# Notebook: reshaping an antibody Fv against a TubC docking domain

The target is a TubC N-terminal docking domain-containing protein from Thermoactinomyces; the sequence may be only one domain of it. The binder is an antibody Fv, with heavy-chain residues prefixed H: and light-chain residues L:. Numbering is sequential along each chain.

Target sequence: MMTLDLIEKVKEIGGELRVEGNQLKYRLPSGSERLVELIREKKMAIVTALTRPLIKNDEDYMNILRKLYVLARRIEAGEESLLKEYDELERLVLLYQGLI

Starting binder: VH: QVQLPESGPRLVKPSETLSLTCSVSGESVSGYLGIWTWIRQHPGKGLEWIGNIIFRGFTFYSPSLKTRLTISIDTSKNQFYLRLNSATAADTAVYYCARFNWPARSKTMKLLVSEVWGQGTTVTVSS VL: DIVMTQSPLSLPVTPGEPASISCRSSQSLLDDDGTYLLDWYLQKPGQSPQLLIYLYSYRDSGVPDRFSGSGSGTYFTLKISRVEAEDVGVYYCMQFLQDPPTFGQGTKVEIK

In silico complex, binder last:
Amino acid sequence: MMTLDLIEKVKEIGGELRVEGNQLKYRLPSGSERLVELIREKKMAIVTALTRPLIKNDEDYMNILRKLYVLARRIEAGEESLLKEYDELERLVLLYQGLI
Amino acid sequence: QVQLPESGPRLVKPSETLSLTCSVSGESVSGYLGIWTWIRQHPGKGLEWIGNIIFRGFTFYSPSLKTRLTISIDTSKNQFYLRLNSATAADTAVYYCARFNWPARSKTMKLLVSEVWGQGTTVTVSS
Amino acid sequence: DIVMTQSPLSLPVTPGEPASISCRSSQSLLDDDGTYLLDWYLQKPGQSPQLLIYLYSYRDSGVPDRFSGSGSGTYFTLKISRVEAEDVGVYYCMQFLQDPPTFGQGTKVEIK
Repeated sequence: MMTLDLIEKVKEIGGELRVEGNQLKYRLPSGSERLVELIREKKMAIVTALTRPLIKNDEDYMNILRKLYVLARRIEAGEESLLKEYDELERLVLLYQGLI
Repeated sequence: QVQLPESGPRLVKPSETLSLTCSVSGESVSGYLGIWTWIRQHPGKGLEWIGNIIFRGFTFYSPSLKTRLTISIDTSKNQFYLRLNSATAADTAVYYCARFNWPARSKTMKLLVSEVWGQGTTVTVSS
Repeated sequence: DIVMTQSPLSLPVTPGEPASISCRSSQSLLDDDGTYLLDWYLQKPGQSPQLLIYLYSYRDSGVPDRFSGSGSGTYFTLKISRVEAEDVGVYYCMQFLQDPPTFGQGTKVEIK
């Protein structure tokens, strides 16, 4: 089950997902142990999906790819502090493509 | 090593369709990292970006060519294609395929951005 | 589209001497993260283009240190401190701040 499907499934069963600070909070009906394990496994992807604007169309997608290219080049040139933003934008791409 | 030879007819008659193939070796066209690109170079002029195709078949076209242009991909043959309808003499050029990428940081500790260009193929549009 | 204008269009050089190529854009190439989205390419005779300088000032891997890029805003310069015979070809600047990416007209560098 991919991250966006997981988020929708939690909503369908009456559960709740929230981000407070950097922490993922969740509440699920009893008997949801498999979904809890998936939520823990996909924590970073869920946090990204709930806190950042998702890619909606091809124009957004190309803008994010351009930013990833620029970030990758700057990191190669020595700006290691940009790795966190690179990982966030890569997660947006992977969410859009249904790969996480 | 990644290689991108271009192929197709060298002579195209006006009003016909210009069709080119980029054959990819050393890398899969179906990966999510690649930006599979067509660029052309007119006689005595500079380079012009034509368009690209990326994972899941998303295409991005030059606005000036968009109404005549199709870029497509065949993952079973590991190829991508340029189709430009209603060719005119203004479409005479050297055509390059190229791959641009961004690296998947999660799979390596190093980020490696790269470009690979084909050798180019000359297409003449003439009666 | 962003128009890229190179000067000069032809640059005959003597080996061992410096060379300088300019590139001007019709609008600022500054992105919202504070860098300029301009690359330099060299197309040697009979070859496809190859990247020399990315993000206006960084040399690509394997590019000799006699090549340097600089600039800001709308004006960018590629310098070759001492031209060698293998440096002949056509040099292009390219912007990728906006789609479509656009190239300058090219500067042909040749030995006189």

The site is mostly helical. Target L65, L68, Y69, V70 and A72 offer a greasy surface, with Y61 and Y86 adding aromatic rings. Around them lie basic residues (R66, K67, R73) and acidic ones (E76, E90), while Q97 and L99 lie near the chain's end. In the starting design the heavy chain covered Y61, L65, Y86 and Q97, and the light chain set acids against R66, K67 and R73.

Structures and outcomes alike were computed by a prediction model; no binding was measured.

## Step 1: H:R56G + H:W102F + H:L111Y

This set was predicted to bind worse than the starting design, which stayed the working design. H:R56, in CDR-H2, had lain along target Q97 and hydrogen-bonded to its backbone; glycine left nothing there. In CDR-H3, H:F102 moved from Y86 to L65 and L68, and H:Y111 kept A72 and I75 but lost Y86. The missing arginine side chain may have contributed, though the three changes cannot be separated.

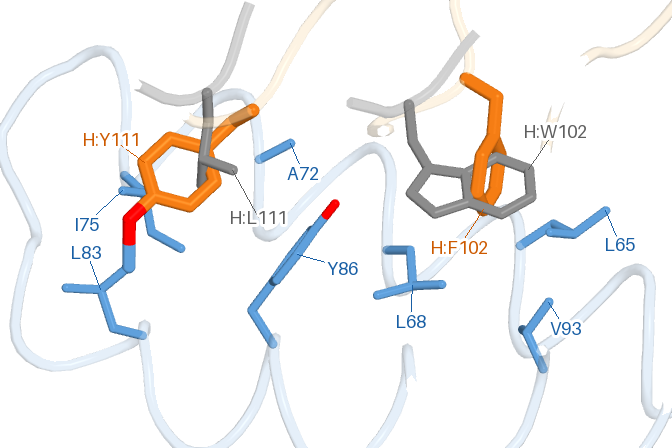
H:W102F and H:L111Y near target L65, L68, A72, I75 and Y86, with old side chains gray, new ones orange and target residues blue. These views use one predicted model apiece and draw its polar contacts as dashes; the text goes by what most predictions agree on, which may be fewer bonds.

## Step 2: H:Y32M + H:E115Q + L:L55Y

The triple mutant came out far behind in the prediction, and the working design was kept. Before the change, H:Y32 in CDR-H1 lay against target L94 and L99, H:E115 in CDR-H3 only grazed Y69 and R73, and L:L55 in CDR-L2 covered V70, R73 and R74. The model settled on no reliable placement for the mutant, so its new contacts cannot be read and no cause can be assigned.

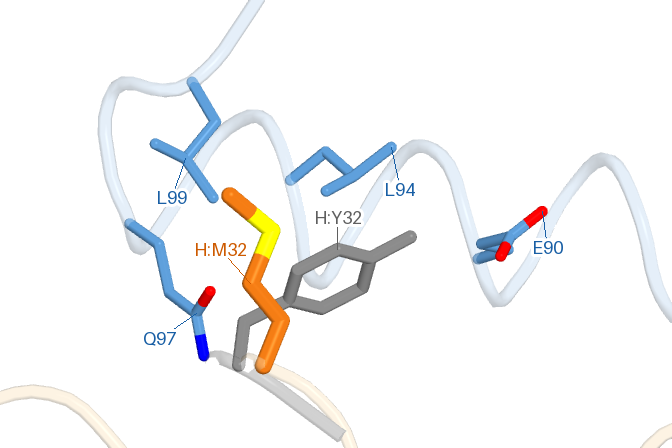
H:Y32M laid onto the earlier design's pose, beside target E90, L94, Q97 and L99.

## Step 3: H:N101K + H:R105Q + L:T35P

Expected to be a weaker binder, this variant was set aside. In CDR-H3, H:K101 lost a slight touch on target Y69. H:R105 had rested on Y86; H:Q105 instead made a backbone hydrogen bond to E90. L:P35, in CDR-L1, gained contact with V70 and R74, yet H:W102 came away from Y86. Glutamine lacks arginine's positive charge, which may matter near acidic E90, but the neighboring changes cloud that reading.

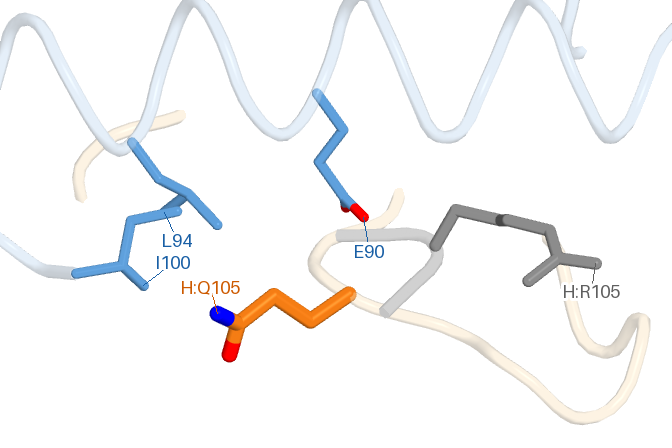
H:R105Q with target E90, L94 and I100, the old binder laid onto the new pose.

## Step 4: H:L111Y + H:L112K + L:T35Y

The prediction again favored the working design, which was not replaced. H:Y111 held only I75 of the A72, I75 and Y86 patch that leucine had covered. Next to it, H:K112 just reached target E76, where leucine had made no steady contact. L:Y35 gained V70 and R74, while H:W102 lost Y86. The light-chain gain evidently did not make up for the rest, perhaps because greasy contact in CDR-H3 had shrunk.

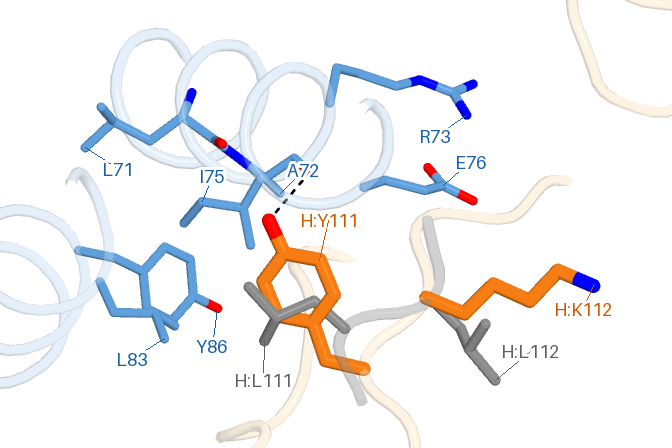
H:L111Y and H:L112K near target A72, R73, I75, E76 and Y86.

## Step 5: H:I54V + H:F100V + H:A104L

This combination was predicted to bind better than the starting design and became the working design. In CDR-H2, H:V54 kept target Y61 and added L65. In CDR-H3, H:V100 found Y69 where phenylalanine had made no steady contact, and H:L104 reached E90 and L94 where alanine had reached nothing. H:R105 also gained a backbone hydrogen bond to E90, although H:W102 no longer rested on Y86. The added greasy contact plausibly helped, but no single mutation can take the credit.

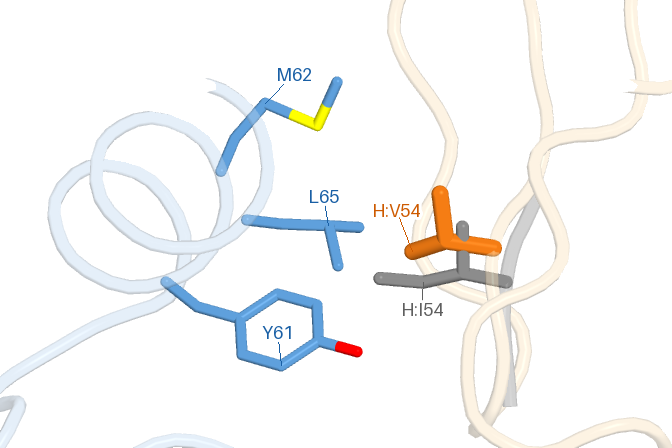
H:I54V in CDR-H2, facing target Y61, M62 and L65.

## Step 6: H:F55Y + H:P103L + H:L111R

Compared with the step 5 design, this one came out behind, and it was not carried forward. H:F55 had covered target Q97 and L99; H:Y55 merely brushed Q97. H:L103 lost proline's light touches on Y86 and E90. H:R111 gave up A72, I75 and Y86 and sat near target R73. Two positive charges there would be expected to repel. H:L112 picked up A72, I75 and E76, but H:R105 lost its backbone bond to E90.

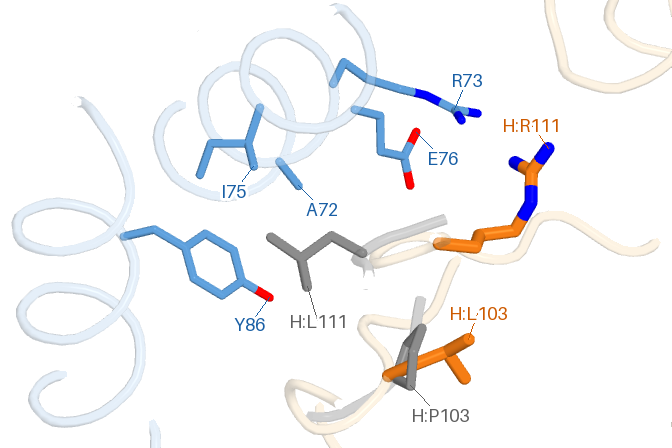
H:P103L and H:L111R near target A72, R73, I75, E76 and Y86.

## Step 7: H:F58T + H:S106R + H:L111Y

Here the variant was expected to be a stronger binder than the step 5 design, and it took over as the working design. H:T58, in CDR-H2, kept target D58 and Y61 but released Y96. H:R106 came within light reach of L83 and D87. H:Y111 gave up A72, I75 and Y86 for a faint touch on E76, so its own contacts do not explain the gain. Meanwhile H:F55 settled against V93 and L94 and made a backbone hydrogen bond to Y61. The smaller threonine may have given that loop room, though this remains a guess.

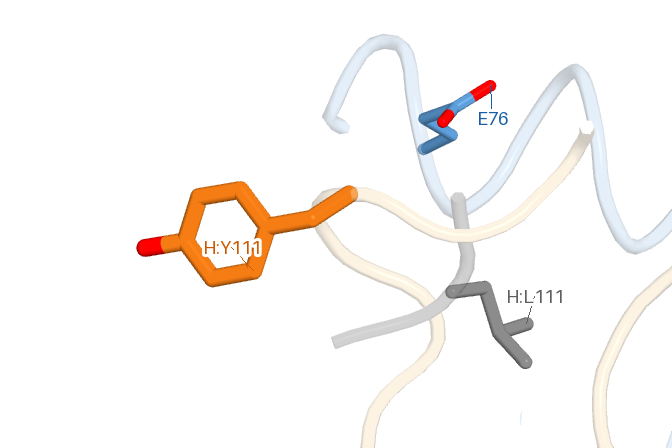
H:L111Y beside target E76, with the old binder laid onto the new pose.

## Step 8: H:V54L + H:F55Y + L:F96L

Predicted to bind far worse, this set left the step 7 design in place. H:L54 swapped target L65 for D58 and M62 while keeping Y61. H:Y55 retained only Q97, losing V93, L94, L99 and the backbone bond to Y61. In CDR-L3, L:L96 kept Y69 but lost both its packing on R66 and its backbone hydrogen bond there. Tyrosine's polar hydroxyl may suit the greasy pocket around V93 and L94 poorly, while leucine lacks the aromatic ring that had lain against R66.

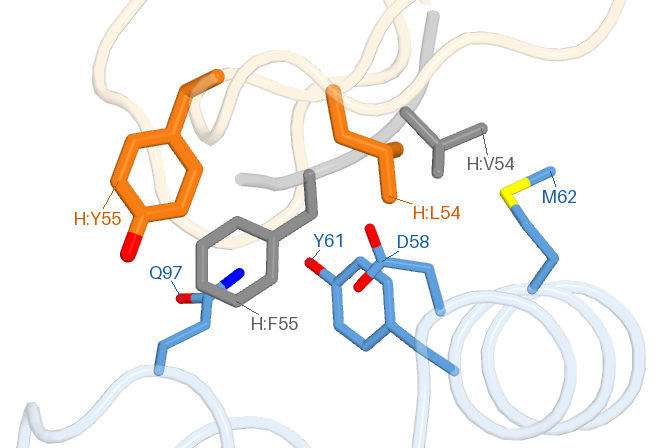
H:V54L and H:F55Y with target D58, Y61, M62 and Q97, the old binder laid onto the new pose.

## Step 9: H:L33M + H:R105S + L:L55V

The outcome was a plain step down in predicted binding, so the working design stood. H:M33, in CDR-H1, made firmer contact with target L68 than leucine's light touches had. H:S105, however, lost the backbone bond to E90, and L:V55 slipped from V70 to a graze of R73. H:F55 also let go of Y61, V93 and L94. Valine's shorter side chain may explain the weaker light-chain contact, but not the whole result.

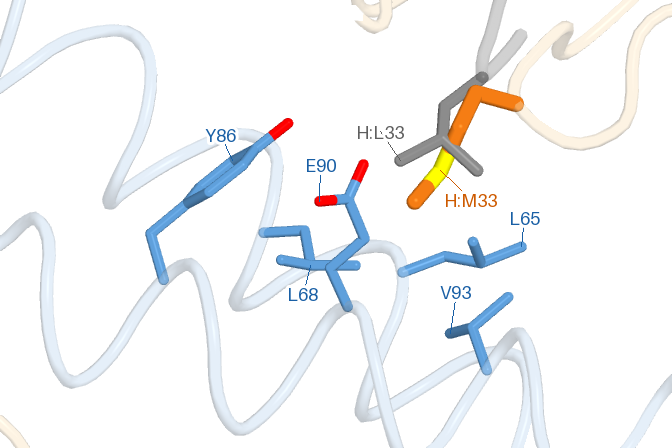
H:L33M among target L65, L68, Y86, E90 and V93.

## Step 10: H:R56V + H:V100L + H:K107Y

By a wide margin, this variant was expected to be a weaker binder, and it was dropped. H:V56 kept target Q97 but lost L99, which arginine's longer side chain had reached. H:L100 lost V100's contact with Y69, although H:N101 moved in there. H:Y107, like the lysine before it, made no steady contact. H:F55 again lost Y61, V93 and L94. Valine's shorter reach at H:56 is one plausible contributor.

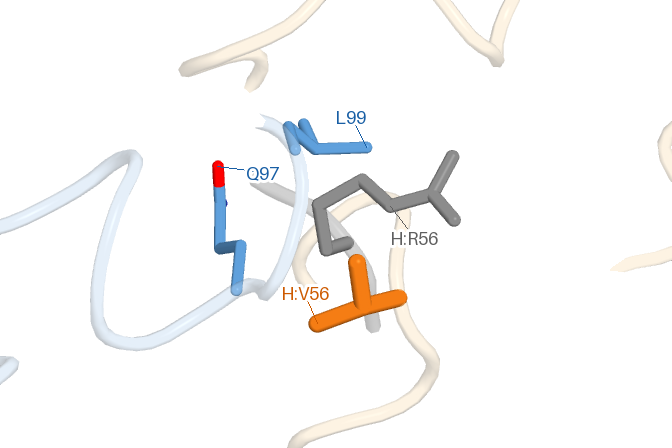
H:R56V in CDR-H2, near target Q97 and L99.

## Step 11: H:W102F + H:P103K + L:D60E

This one came out level with the working design in the prediction, and the working design was retained. H:F102 kept target L68 and Y69 and added L65, but lost A72 and its packing on Y86, keeping only a backbone hydrogen bond to Y86. H:K103 formed a salt bridge with E90. L:E60, in CDR-L2, preserved the salt bridge to R73 but came close to E76, a like charge. The new charge pairing may have offset losses elsewhere, including H:F55's contacts with Y61, V93 and L94.

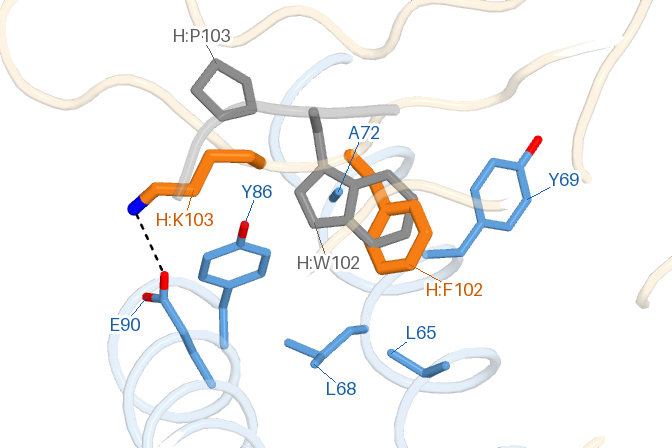
H:W102F and H:P103K around target L65, L68, Y69, A72, Y86 and E90.

## Step 12: H:L33R + H:L112T + L:L97E

Far worse predicted binding followed, and nothing was carried forward. H:R33 lost leucine's light touches on target L65, L68, Y86, E90 and V93. H:T112 gave up the backbone bond to E76 for a graze, while L:E97 stayed only lightly in touch with R66. Burying a charged arginine beside leucines and a valine is usually costly, which may have weighed here.

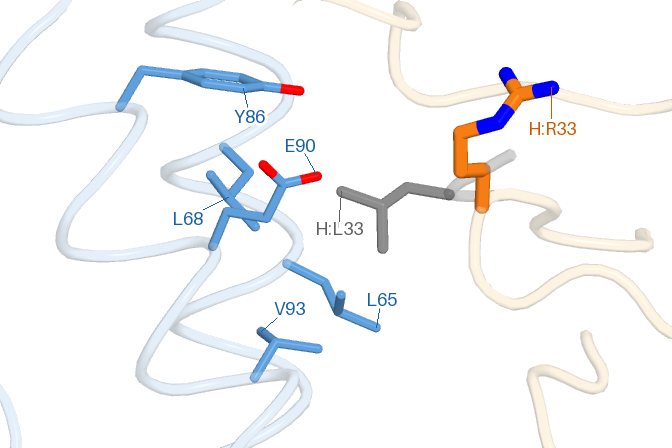
H:L33R in CDR-H1, among target L65, L68, Y86, E90 and V93.

## Step 13: H:V100M + L:D33R + L:L55Y

With one mutation in CDR-H3 and two in the light chain, the variant fell far behind in the prediction and was rejected. H:V100 had rested on target Y69, L:D33 had paired with K67 in a salt bridge, and L:L55 had covered V70. No dependable placement emerged for the mutant, so none of its contacts can be compared. Reversing the charge at L:33 would set arginine against lysine, a likely source of repulsion.

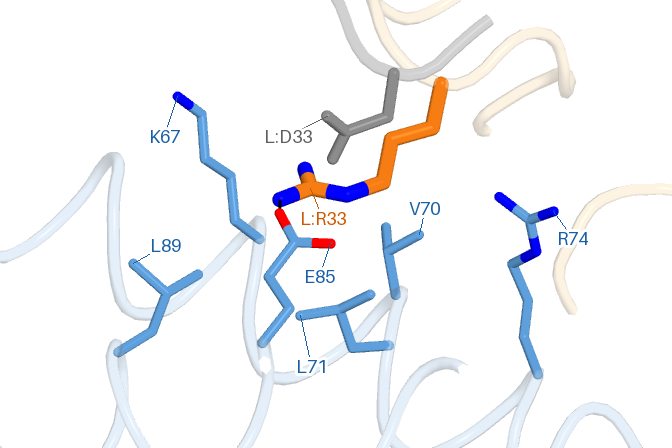
L:D33R in CDR-L1, near target K67, V70, L71 and R74.

## Step 14: H:R105G + H:L112F + L:F96I

The model expected a much weaker binder, and the step 7 design remained in use. H:G105 kept only a trace of contact with target E90. H:F112 spread over A72, R73 and E76 but lost its backbone bond to E76. L:I96 held Y69 and lost R66 entirely. The whole binding pose shifted, so local causes are hard to assign; losing the aromatic ring next to R66 may be one.

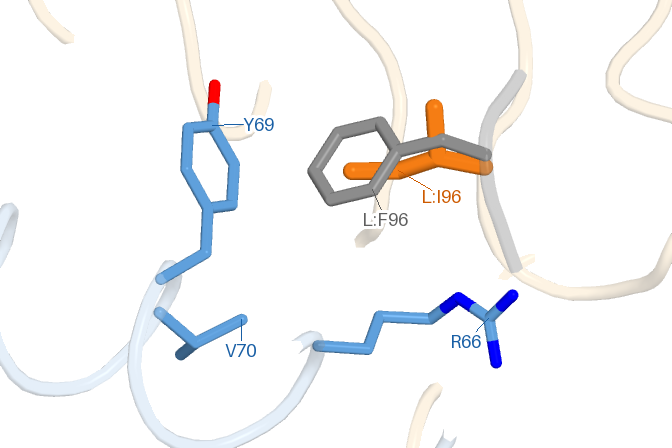
L:F96I in CDR-L3, with target R66, Y69 and V70.

## Step 15: H:L112H + H:V113L + L:L97W

Again the variant was predicted to bind far worse, and the working design was unchanged. H:H112 still hydrogen-bonded to target E76, but no longer through its backbone. H:L113 kept A72 and R73 while losing Y69 and the backbone bond to E76. L:W97 lost a light touch on R66. Leucine's extra bulk over valine may have disturbed the close fit at H:113, though H:F55 also lost contacts.

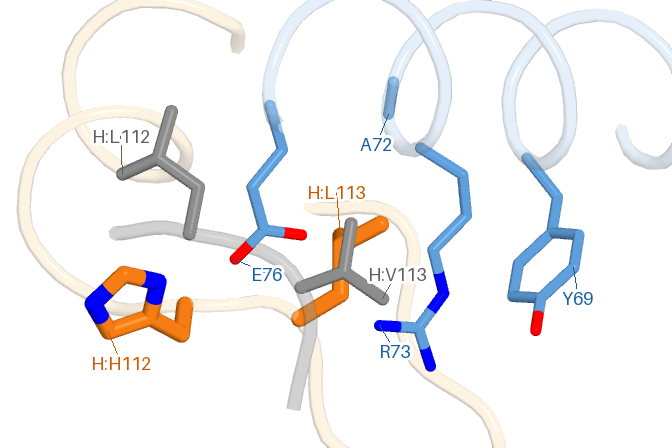
H:L112H and H:V113L beside target Y69, A72, R73 and E76.

## Step 16: L:D31S + L:T35R + L:L37I

These three CDR-L1 mutations came out far behind, and none was kept. L:D31 and L:T35 had only grazed target V70, while L:L37 had lain against R66. The mutant had no trustworthy placement, leaving its contacts unknown. An added arginine at L:35 would bring more positive charge to an already basic stretch, which may be unfavorable.

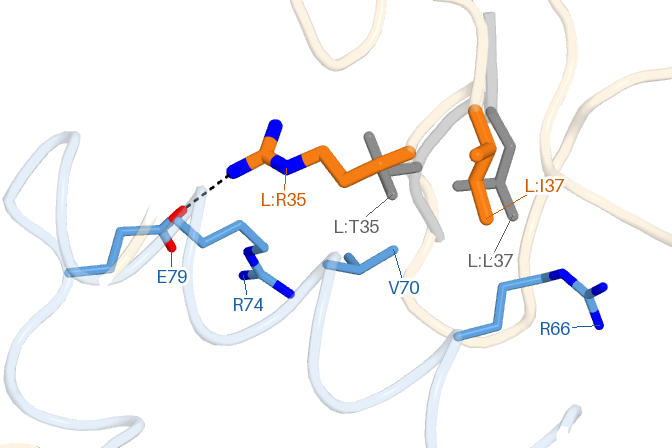
L:T35R and L:L37I near target R66, V70, R74 and E79.

## Step 17: H:Y111W + L:L55D + L:D99N

This set, too, was predicted to bind far worse, so the working design stayed. H:Y111 had lightly touched target E76, L:L55 had covered V70, and L:D99 had formed a salt bridge with R66. The mutant's placement was too uncertain to read. Asparagine has no negative charge to pair with R66, and aspartate is a poor match for greasy V70; either could have contributed.

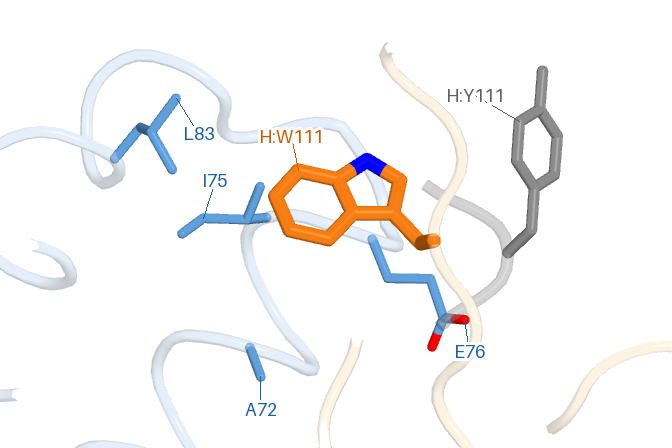
H:Y111W laid onto the earlier design's pose, with target A72, I75, E76 and L83.

## The design that stood at the end

The overall best was the step 7 design, which carried H:I54V, H:F58T, H:F100V, H:A104L, H:S106R and H:L111Y. It was predicted to bind better than the start, with a confidently modelled interface.

Final binder: VH: QVQLPESGPRLVKPSETLSLTCSVSGESVSGYLGIWTWIRQHPGKGLEWIGNIVFRGTTFYSPSLKTRLTISIDTSKNQFYLRLNSATAADTAVYYCARVNWPLRRKTMKYLVSEVWGQGTTVTVSS VL: DIVMTQSPLSLPVTPGEPASISCRSSQSLLDDDGTYLLDWYLQKPGQSPQLLIYLYSYRDSGVPDRFSGSGSGTYFTLKISRVEAEDVGVYYCMQFLQDPPTFGQGTKVEIK

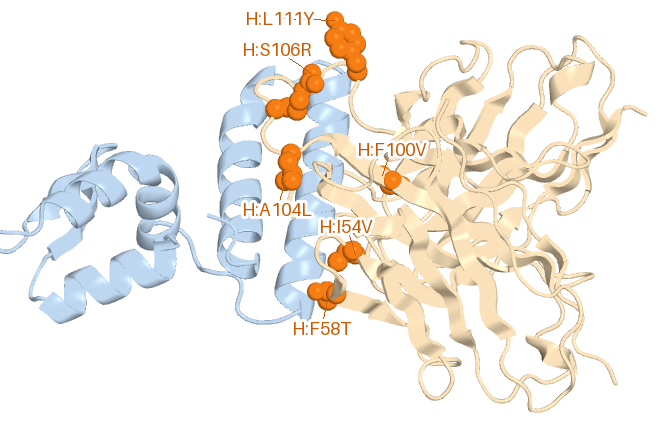
The whole final complex, target pale blue and binder pale orange, with the side chains that differ from the start as orange spheres.

## What this target wants from a binder

The predictions favor a greasy heavy-chain surface framed by acidic light-chain contacts. Every step changed several residues, so these are leanings, not isolated effects.

In CDR-H2, H:V54 suits target Y61 and L65, and H:F55 suits the V93, L94 and L99 patch; tyrosine at H:55 lost contact both times. H:R56 is worth keeping for its reach to Q97 and L99. In CDR-H3, H:V100 against Y69 and H:W102 against L68, A72 and Y86 carry much of the contact, though phenylalanine at H:102 was tolerated in one set. H:L112 and H:V113 place backbone hydrogen bonds at E76, and replacements there never came out ahead. H:111 depends on its surroundings: tyrosine appeared in both weaker and stronger predicted binders.

On the light chain, acids at L:D32, L:D33, L:D60 and L:D99 answer K67, R73 and R66. L:F96 needs its aromatic ring over R66 and Y69, and L:L55 a greasy side chain of leucine's size over V70. What to avoid is positive charge near R73 or K67, charge in the pocket around H:33, and loss of the acids that face the basic residues.